Single-residue variants of a nanobody designed against a coil-containing protein

The target is a coil-containing protein, or possibly one domain of it: MATEIKGESMIKVDLQKAKALAHGVRRAKRTEKFAPLDIKATIPGEAVEAENQRQVIRETDQAAQLLIDDAVDVDELKQTLNSL

The starting binder is a nanobody (VHH) of 123 residues: EVQLLESGGGEVQPGGSLRLSCAASGFTFSSYPLSWYRQAPGKQREWVSIISARGSANYAESVKGRFTISRDNAKNTLYLQMSSLRAEDTAVYYCARGKGPLEVLPNGDNAYWGQGTLVTVKP

Co-folded model of the target and the binder:
């Protein structure tokens, strides 16, 4: 009885840690994508398209947050991150 | 063949409500996240909401608290319940599915799109 309770808690902790790591990867990928666009936003003739692309990145990030939070195992986390 | 068909658009007064539907066929509906997008005249298409295969949802800040996304896997249908509508909600609304299951959809890859349904909120 006690072992079953401990086992379930360990499974949840492992997935929670994996989700925290996945969110870290998500944020890093977002930062990498923003960096060149922040530069392009300062260049006349490129600023409008750069802002359009930045908006797409924000929307993608919001969707990725949901799919990471909703994941039930590490394989789902990997699939979501690979689609970014 | 993947098909998505939106319906339920129309004219509505400010503060009013509409429910949009998206009938899906050609794929295992219950296995895919699904999204709503909209495009107002002269603007780029913008993301509105996503629902996961398991029913969890997220929303663009501009519609939180006013719009509710839902799905009925038995009917292969995606819904968007819109309330407290404003003039700035006037747009063609599209449902969308990503290329594969568990892929993030908003604009990155060969997404599947419906034809759209027009929502007009009168001034």
């Amino acid at each position: 009885m006690a072992t079953e309770i401990k086992g379930e808690s360990m499974i949840k902790v492992d997935l929670q840690k994996a989700k925290a790591l996945a969110h870290g990867v998500r944020r890093a990928k977002r930062t990498e994508k923003f960096a060149p666009l922040d530069i392009k936003a300062t260049i006349p003739g490129e600023a409008v398209e750069a802002e359009n692309q930045r908006q797409v990145i924000r929307e993608t990030d919001q969707a990725a947050q949901l799919l990471i939070d909703d994941a039930v195992d590490v394989d789902e986390l990997k699939q979501t991150l690979n689609s970014l | 063949e993947v098909q998505l068909l939106e319906s339920g658009g129309g004219e509505v007064q400010p503060g009013g409500s509409l429910r949009l539907s998206c009938a899906a066929s050609g794929f295992t509906f219950s296995s895919y996240p699904l999204s709503w997008y909209r495009q107002a005249p002269g603007k780029q298409r913008e993301w509105v909401s996503i629902i996961s295969a398991r029913g969890s949802a997220n929303y663009a800040e501009s519609v939180k608290g006013r719009f509710t996304i839902s799905r009925d896997n038995a009917k292969n249908t995606l819904y968007l319940q819109m309330s407290s509508l404003r003039a700035e909600d006037t747009a063609v609304y599209y449902c969308a599915r990503g290329k594969g299951p568990l892929e993030v959809l908003p604009n990155g890859d060969n997404a599947y799109w419906g034809q759209g349904t027009l929502v007009t909120v009168k001034p």

The site is a mostly helical surface running from target Asn52 to Leu84. It mixes nonpolar residues, such as Ala63, Leu66 and Leu67, with the acidic Glu59, Asp70 and Glu76, and the binder meets it with all three CDR loops and part of its framework. Residues are numbered sequentially along each chain, not by an antibody scheme. All structures and effects on binding come from computation, not from experiment. Each variant carries one swap and is compared with the incumbent, the best design so far.

Ala57Trp changes a CDR2 residue that only grazes target Leu66. The predicted stability of the complex is about the same, and the starting design remains the incumbent. Despite its size, the tryptophan also makes only glancing contact with Leu66.

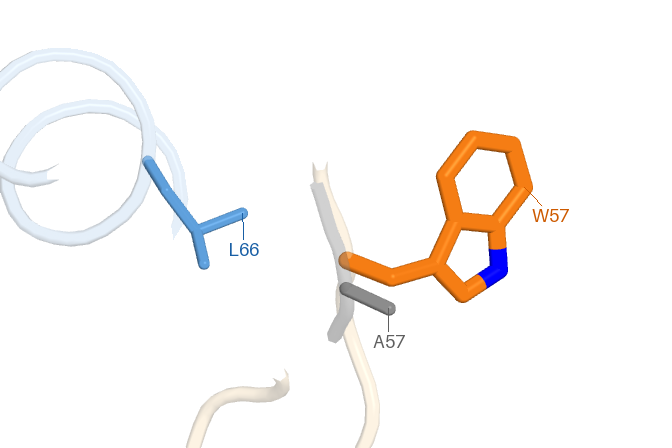
Ala57Trp beside target Leu66, with the old side chain in gray, the new one in orange and target residues in blue. Only one of the repeated predictions is pictured each time, with dashes for its possible hydrogen bonds; the text follows the consensus of the predictions, so the two can differ.

Ala57Tyr puts a different aromatic ring in place of the same alanine at the edge of target Leu66. The swap is predicted to be neutral and is not kept. Tyrosine merely brushes Leu66, which suggests that added bulk here finds little target surface to cover.

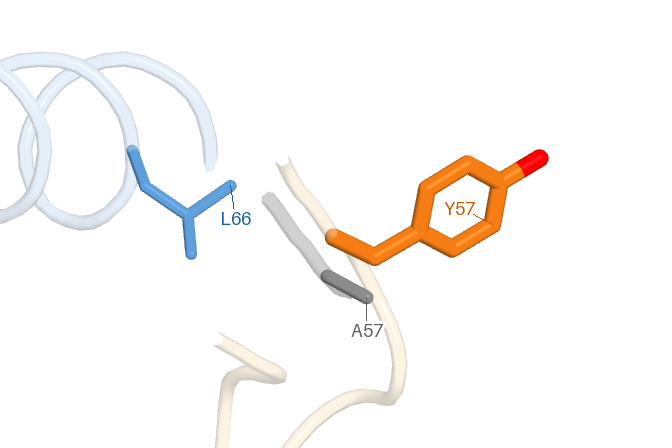
Ala57Tyr beside target Leu66.

Arg54Ala shortens a CDR2 arginine that hydrogen-bonds to the backbone of target Asp70, rests against Val72 and forms a salt bridge with Glu76. It is predicted to destabilize the complex, so the arginine stays. No reliable pose emerges for the variant, but a methyl group cannot supply arginine's reach or charge, which probably accounts for the loss.

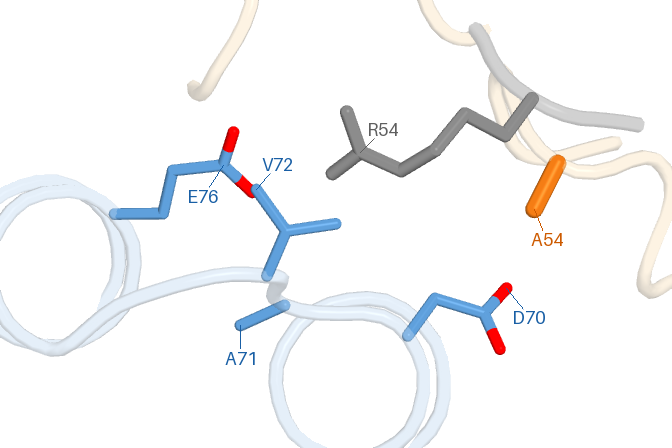
Arg54Ala with target Asp70, Ala71, Val72 and Glu76.

Ser52Tyr replaces a small CDR2 residue that hydrogen-bonds to target Asp70. The complex is predicted to be destabilized, and the swap is dropped. The binder adopts a different pose, with the tyrosine lying against target Glu76 and Gln79. The ring may be too large for the space that serine occupies beside Asp70.

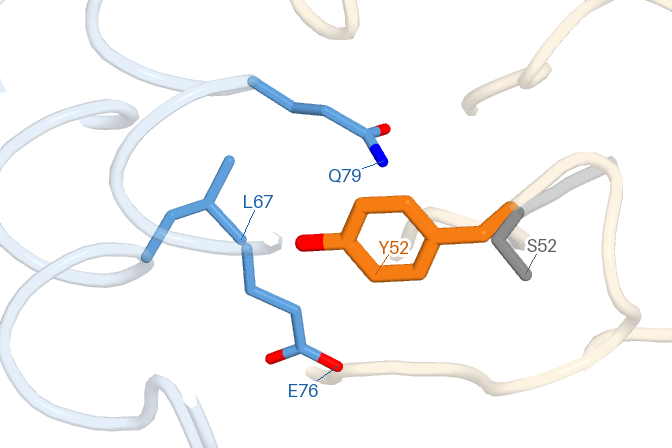
Ser52Tyr with target Leu67, Glu76 and Gln79, the old binder superimposed on the new pose.

Arg54Leu exchanges the arginine that engages target Asp70, Val72 and Glu76 for a branched nonpolar residue. This is predicted to destabilize the complex, and the incumbent stands. Leucine touches Asp70, but the hydrogen bond, the salt bridge and the contact with Val72 are gone. Nonpolar contact appears to be a poor substitute on this acidic patch.

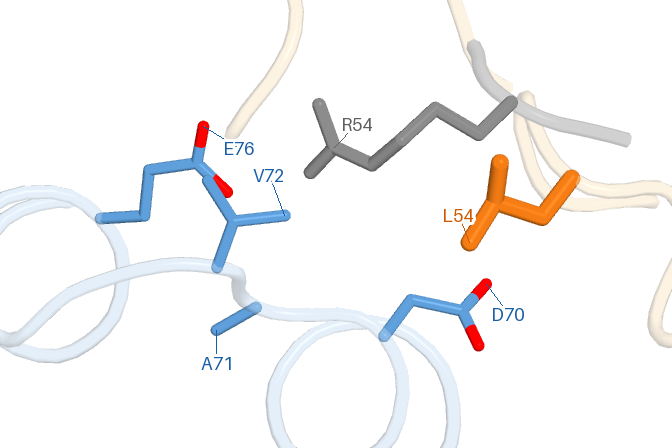
Arg54Leu with target Asp70, Ala71, Val72 and Glu76.

Arg54Glu reverses the charge of the binder residue that pairs with target Glu76 and bonds to the Asp70 backbone. A large destabilization is predicted, and the variant is set aside. Its pose is uncertain, but repulsion between the new carboxylate and the target's acids would explain why it fares worse than alanine or leucine.

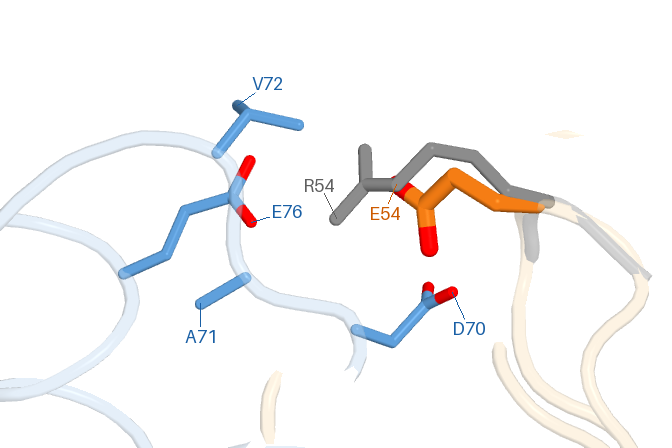
Arg54Glu laid onto the incumbent's pose, with target Asp70, Ala71, Val72 and Glu76.

Pro33Met gives a longer, flexible side chain to the CDR1 position that sits against target Leu67. Predicted stability is essentially unchanged, so the proline stays. Methionine keeps the contact with Leu67, while the backbone hydrogen bond between binder Leu102 and target Thr80 is lost. The extra length seems to bring no net benefit.

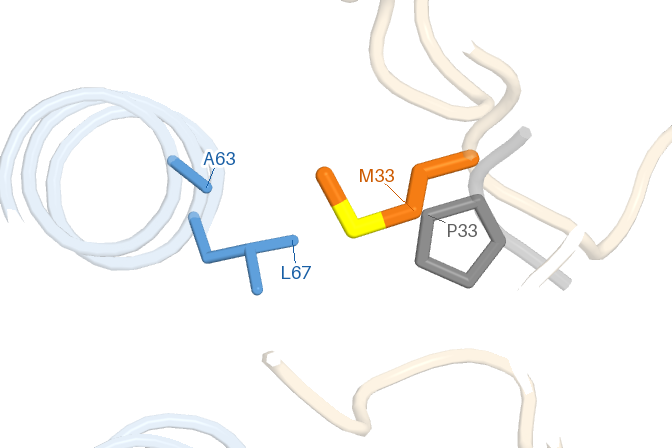
Pro33Met with target Ala63 and Leu67.

Arg54Tyr places a phenol ring where arginine reaches target Asp70, Val72 and Glu76. The swap is predicted to destabilize the complex strongly and is discarded. The variant cannot be placed with confidence. Tyrosine can donate a hydrogen bond, but it lacks the positive charge, and its rigid ring may fit poorly where a flexible chain lay.

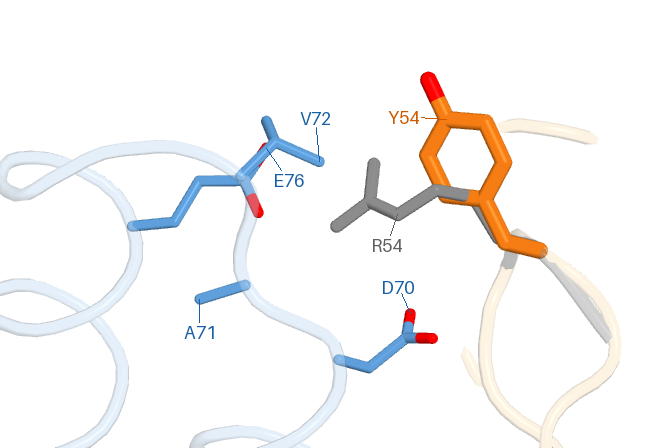
Arg54Tyr laid onto the incumbent's pose, with target Asp70, Ala71, Val72 and Glu76.

Ile50Asn introduces an amide at a CDR2 position that lies against target Ala63 and Leu66. The predicted result is a greatly destabilized complex, and isoleucine is retained. There is no dependable pose to inspect. A plausible cause is that asparagine must shed water to sit on this nonpolar patch and gains little in return.

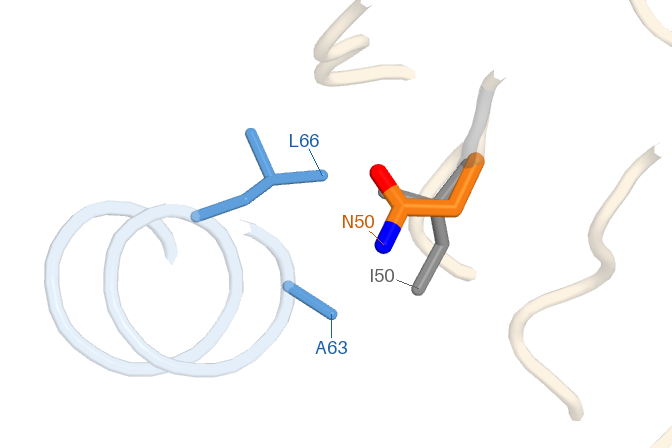
Ile50Asn laid onto the incumbent's pose, with target Ala63 and Leu66.

Arg54Trp substitutes the largest aromatic side chain for the arginine that contacts target Asp70, Val72 and Glu76. It is predicted to destabilize the complex severely and is not adopted. Its contacts cannot be assigned reliably. Taken together, the swaps here suggest that losing arginine is costly, and that a bulky ring or a negative charge adds to the cost.

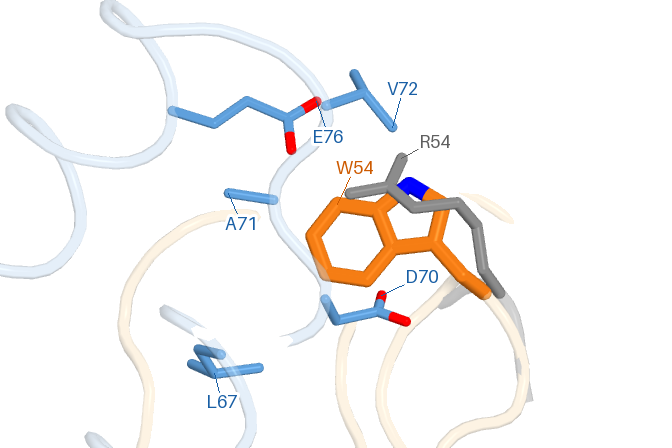
Arg54Trp laid onto the incumbent's pose, with target Leu67, Asp70, Ala71, Val72 and Glu76.

Ile50Leu moves the branch point of the side chain that covers target Ala63 and Leu66. No appreciable change in stability is predicted, and the starting design is still the incumbent. Leucine settles against target Leu67 instead. Set beside the asparagine result, this suggests that nonpolar character matters more here than exact shape.

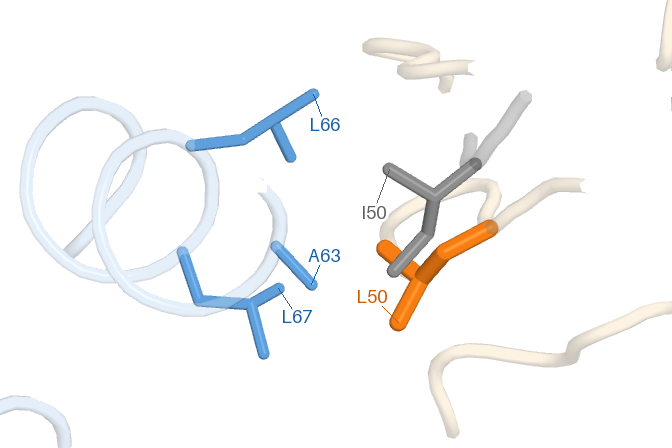
Ile50Leu with target Ala63, Leu66 and Leu67.

Pro106Asp alters a CDR3 residue that has no consistent contact with the target. The swap is predicted to stabilize the complex, and this variant becomes the incumbent. The aspartate lightly touches target Val56 and Thr60, and binder Gln44 in the framework gains a hydrogen bond to the backbone of target Asn52. With so little direct contact, the benefit may be indirect, perhaps because removing proline's constraint lets the loop settle differently.

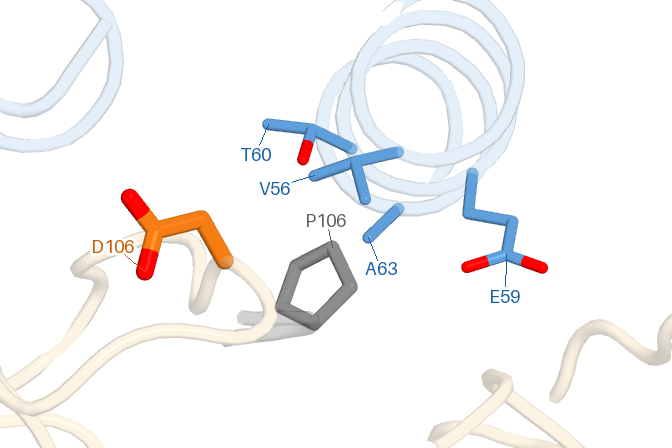
Pro106Asp with target Val56, Glu59, Thr60 and Ala63.

Pro33Ala, made on the Asp106 background, trims the CDR1 residue that leans on target Leu67. The complex is predicted to be stabilized, so Ala33 is carried forward with Asp106. Alanine only skims Leu67, but binder Ile50 now reaches that leucine and binder Trp47 gains contact with target Ala63. A smaller residue may let its neighbors approach the helix more closely, which would fit the lack of gain with methionine.

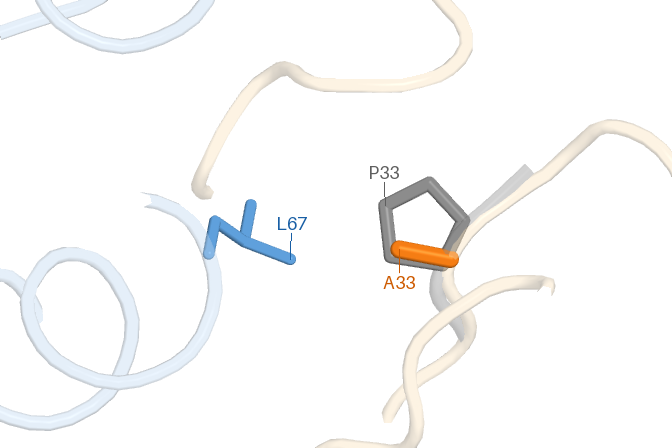
Pro33Ala beside target Leu67.

Ser52Trp replaces the serine that, in the incumbent, both touches target Asp70 and hydrogen-bonds to it. It is predicted to destabilize the complex greatly, and the serine stays. No trustworthy pose is obtained. As with tyrosine, the likely problem is a large ring that removes the serine's hydrogen bond and crowds a close-fitting part of the interface.

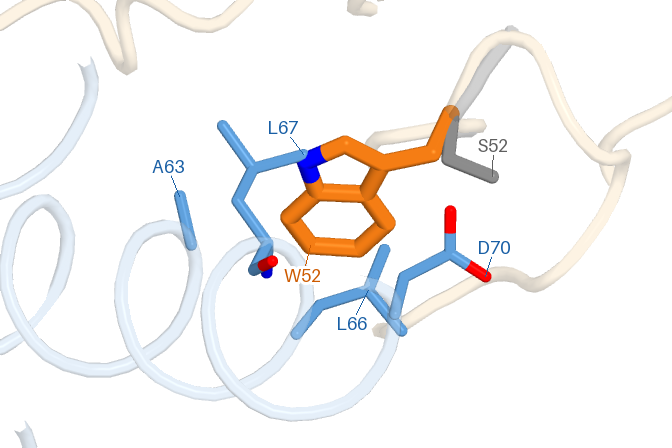
Ser52Trp laid onto the incumbent's pose, with target Ala63, Leu66, Leu67 and Asp70.

Asn58Leu removes a CDR2 amide that hydrogen-bonds to the backbone of target Gln62 and lies against Leu66. Destabilization is predicted, and the incumbent is unchanged. Leucine touches Gln62 without bonding to it, and binder Gln44 loses its hold on target Asn52. Binder Val104 gains contact with target Leu84, and binder Glu46 is no longer near the like-charged target Glu59, but these changes apparently do not offset the lost polar contacts.

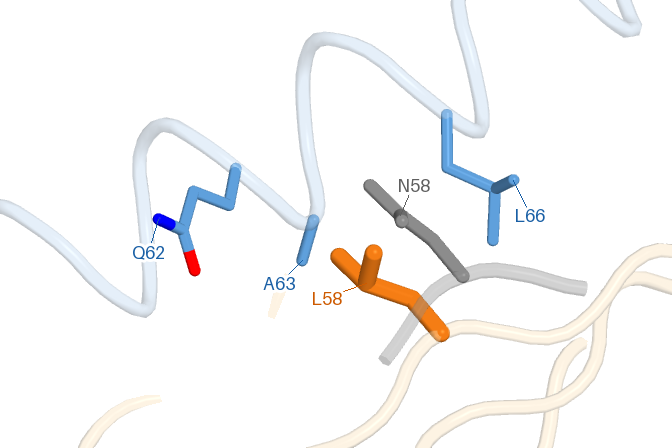
Asn58Leu with target Gln62, Ala63 and Leu66.

Ser56Ile puts a branched hydrocarbon in place of another CDR2 serine that hydrogen-bonds to target Asp70. The swap is predicted to destabilize the complex and is not kept. Isoleucine rests on target Leu66 and Asp70 without the hydrogen bond. Binder Trp47 loses contact with target Ala63, and binder Glu46 no longer sits close to target Glu59. A hydroxyl probably suits the Asp70 carboxylate better than added nonpolar surface does.

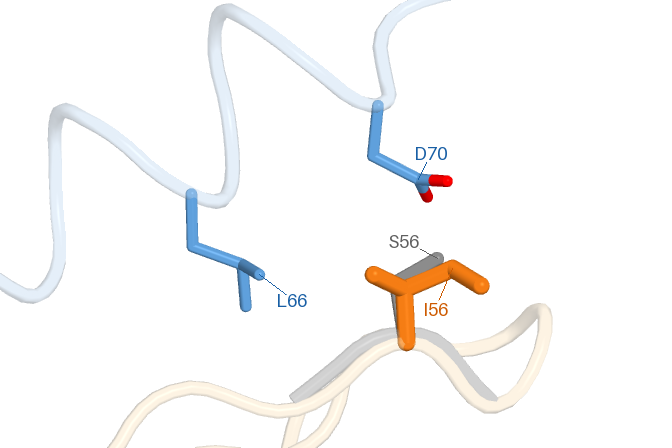
Ser56Ile with target Leu66 and Asp70.

Ala53Pro changes the CDR2 residue between Ser52 and Arg54, which makes no lasting contact with the target. It is predicted to stabilize the complex, and the variant becomes the incumbent. Proline has no steady target contact either, so its contacts do not explain the gain. One possibility is that it stiffens the loop in a shape that presents its neighbors to target Asp70.

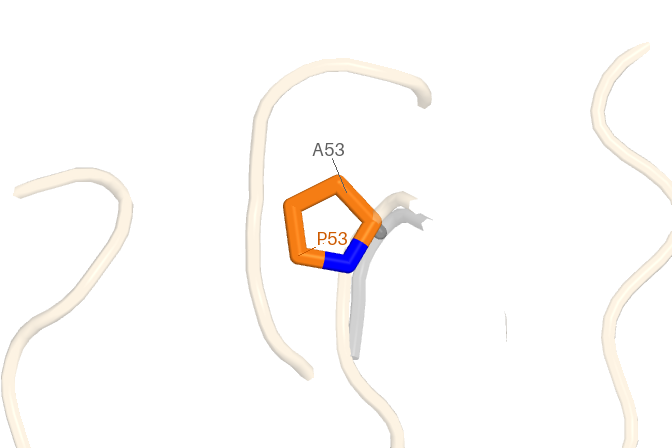
Ala53Pro, with no target residue near enough to be drawn.

The best design overall combines Pro33Ala, Ala53Pro and Pro106Asp: EVQLLESGGGEVQPGGSLRLSCAASGFTFSSYALSWYRQAPGKQREWVSIISPRGSANYAESVKGRFTISRDNAKNTLYLQMSSLRAEDTAVYYCARGKGPLEVLDNGDNAYWGQGTLVTVKP

Its complex is predicted to be far more stable than that of the starting design, and its interface is modelled with confidence. In this model binder Ala33 rests against target Leu67, and binder Arg54 forms salt bridges with both Asp70 and Glu76. In CDR3, Leu105 makes a backbone hydrogen bond to target Thr60, and Asn107 lies against target Val56.

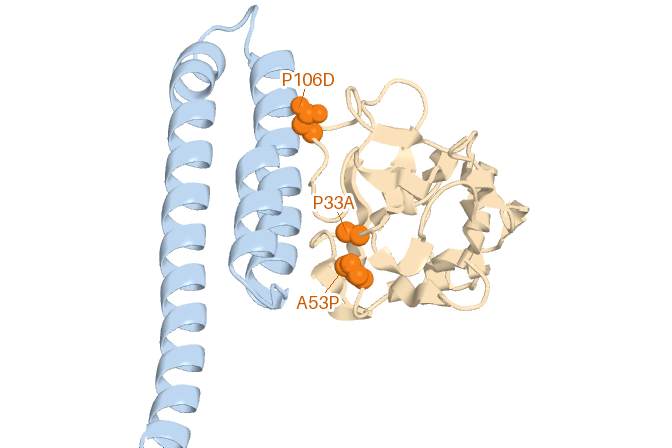
The whole final complex, with the target in pale blue, the binder in pale orange and the side chains that differ from the start (Ala33, Pro53 and Asp106) as orange spheres.

Against this target, the predictions favor a binder whose CDR2 matches both the acidic patch and the nonpolar helix face beside it. That means arginine at position 54 for target Asp70 and Glu76, small hydrogen-bonding serines at 52 and 56 for Asp70, and asparagine at 58 for the Gln62 backbone. Position 50 is best filled by an aliphatic residue, isoleucine or leucine, over target Ala63, Leu66 and Leu67. Binder Gln44, Trp47 and the CDR3 stretch from Leu102 to Leu105 extend the modelled interface, although no swap tests them.

Around these contacts, the predictions favor alanine at binder position 33, proline at 53 and aspartate at 106, all of which seem to act mainly by adjusting the fit of other residues. Extra bulk at 33 or 57 brings no predicted gain. The predictions weigh against aromatic rings at 52 or 54, loss or reversal of the charge at 54, a polar amide at 50, and hydrocarbon side chains in place of the hydrogen-bonding groups at 56 and 58.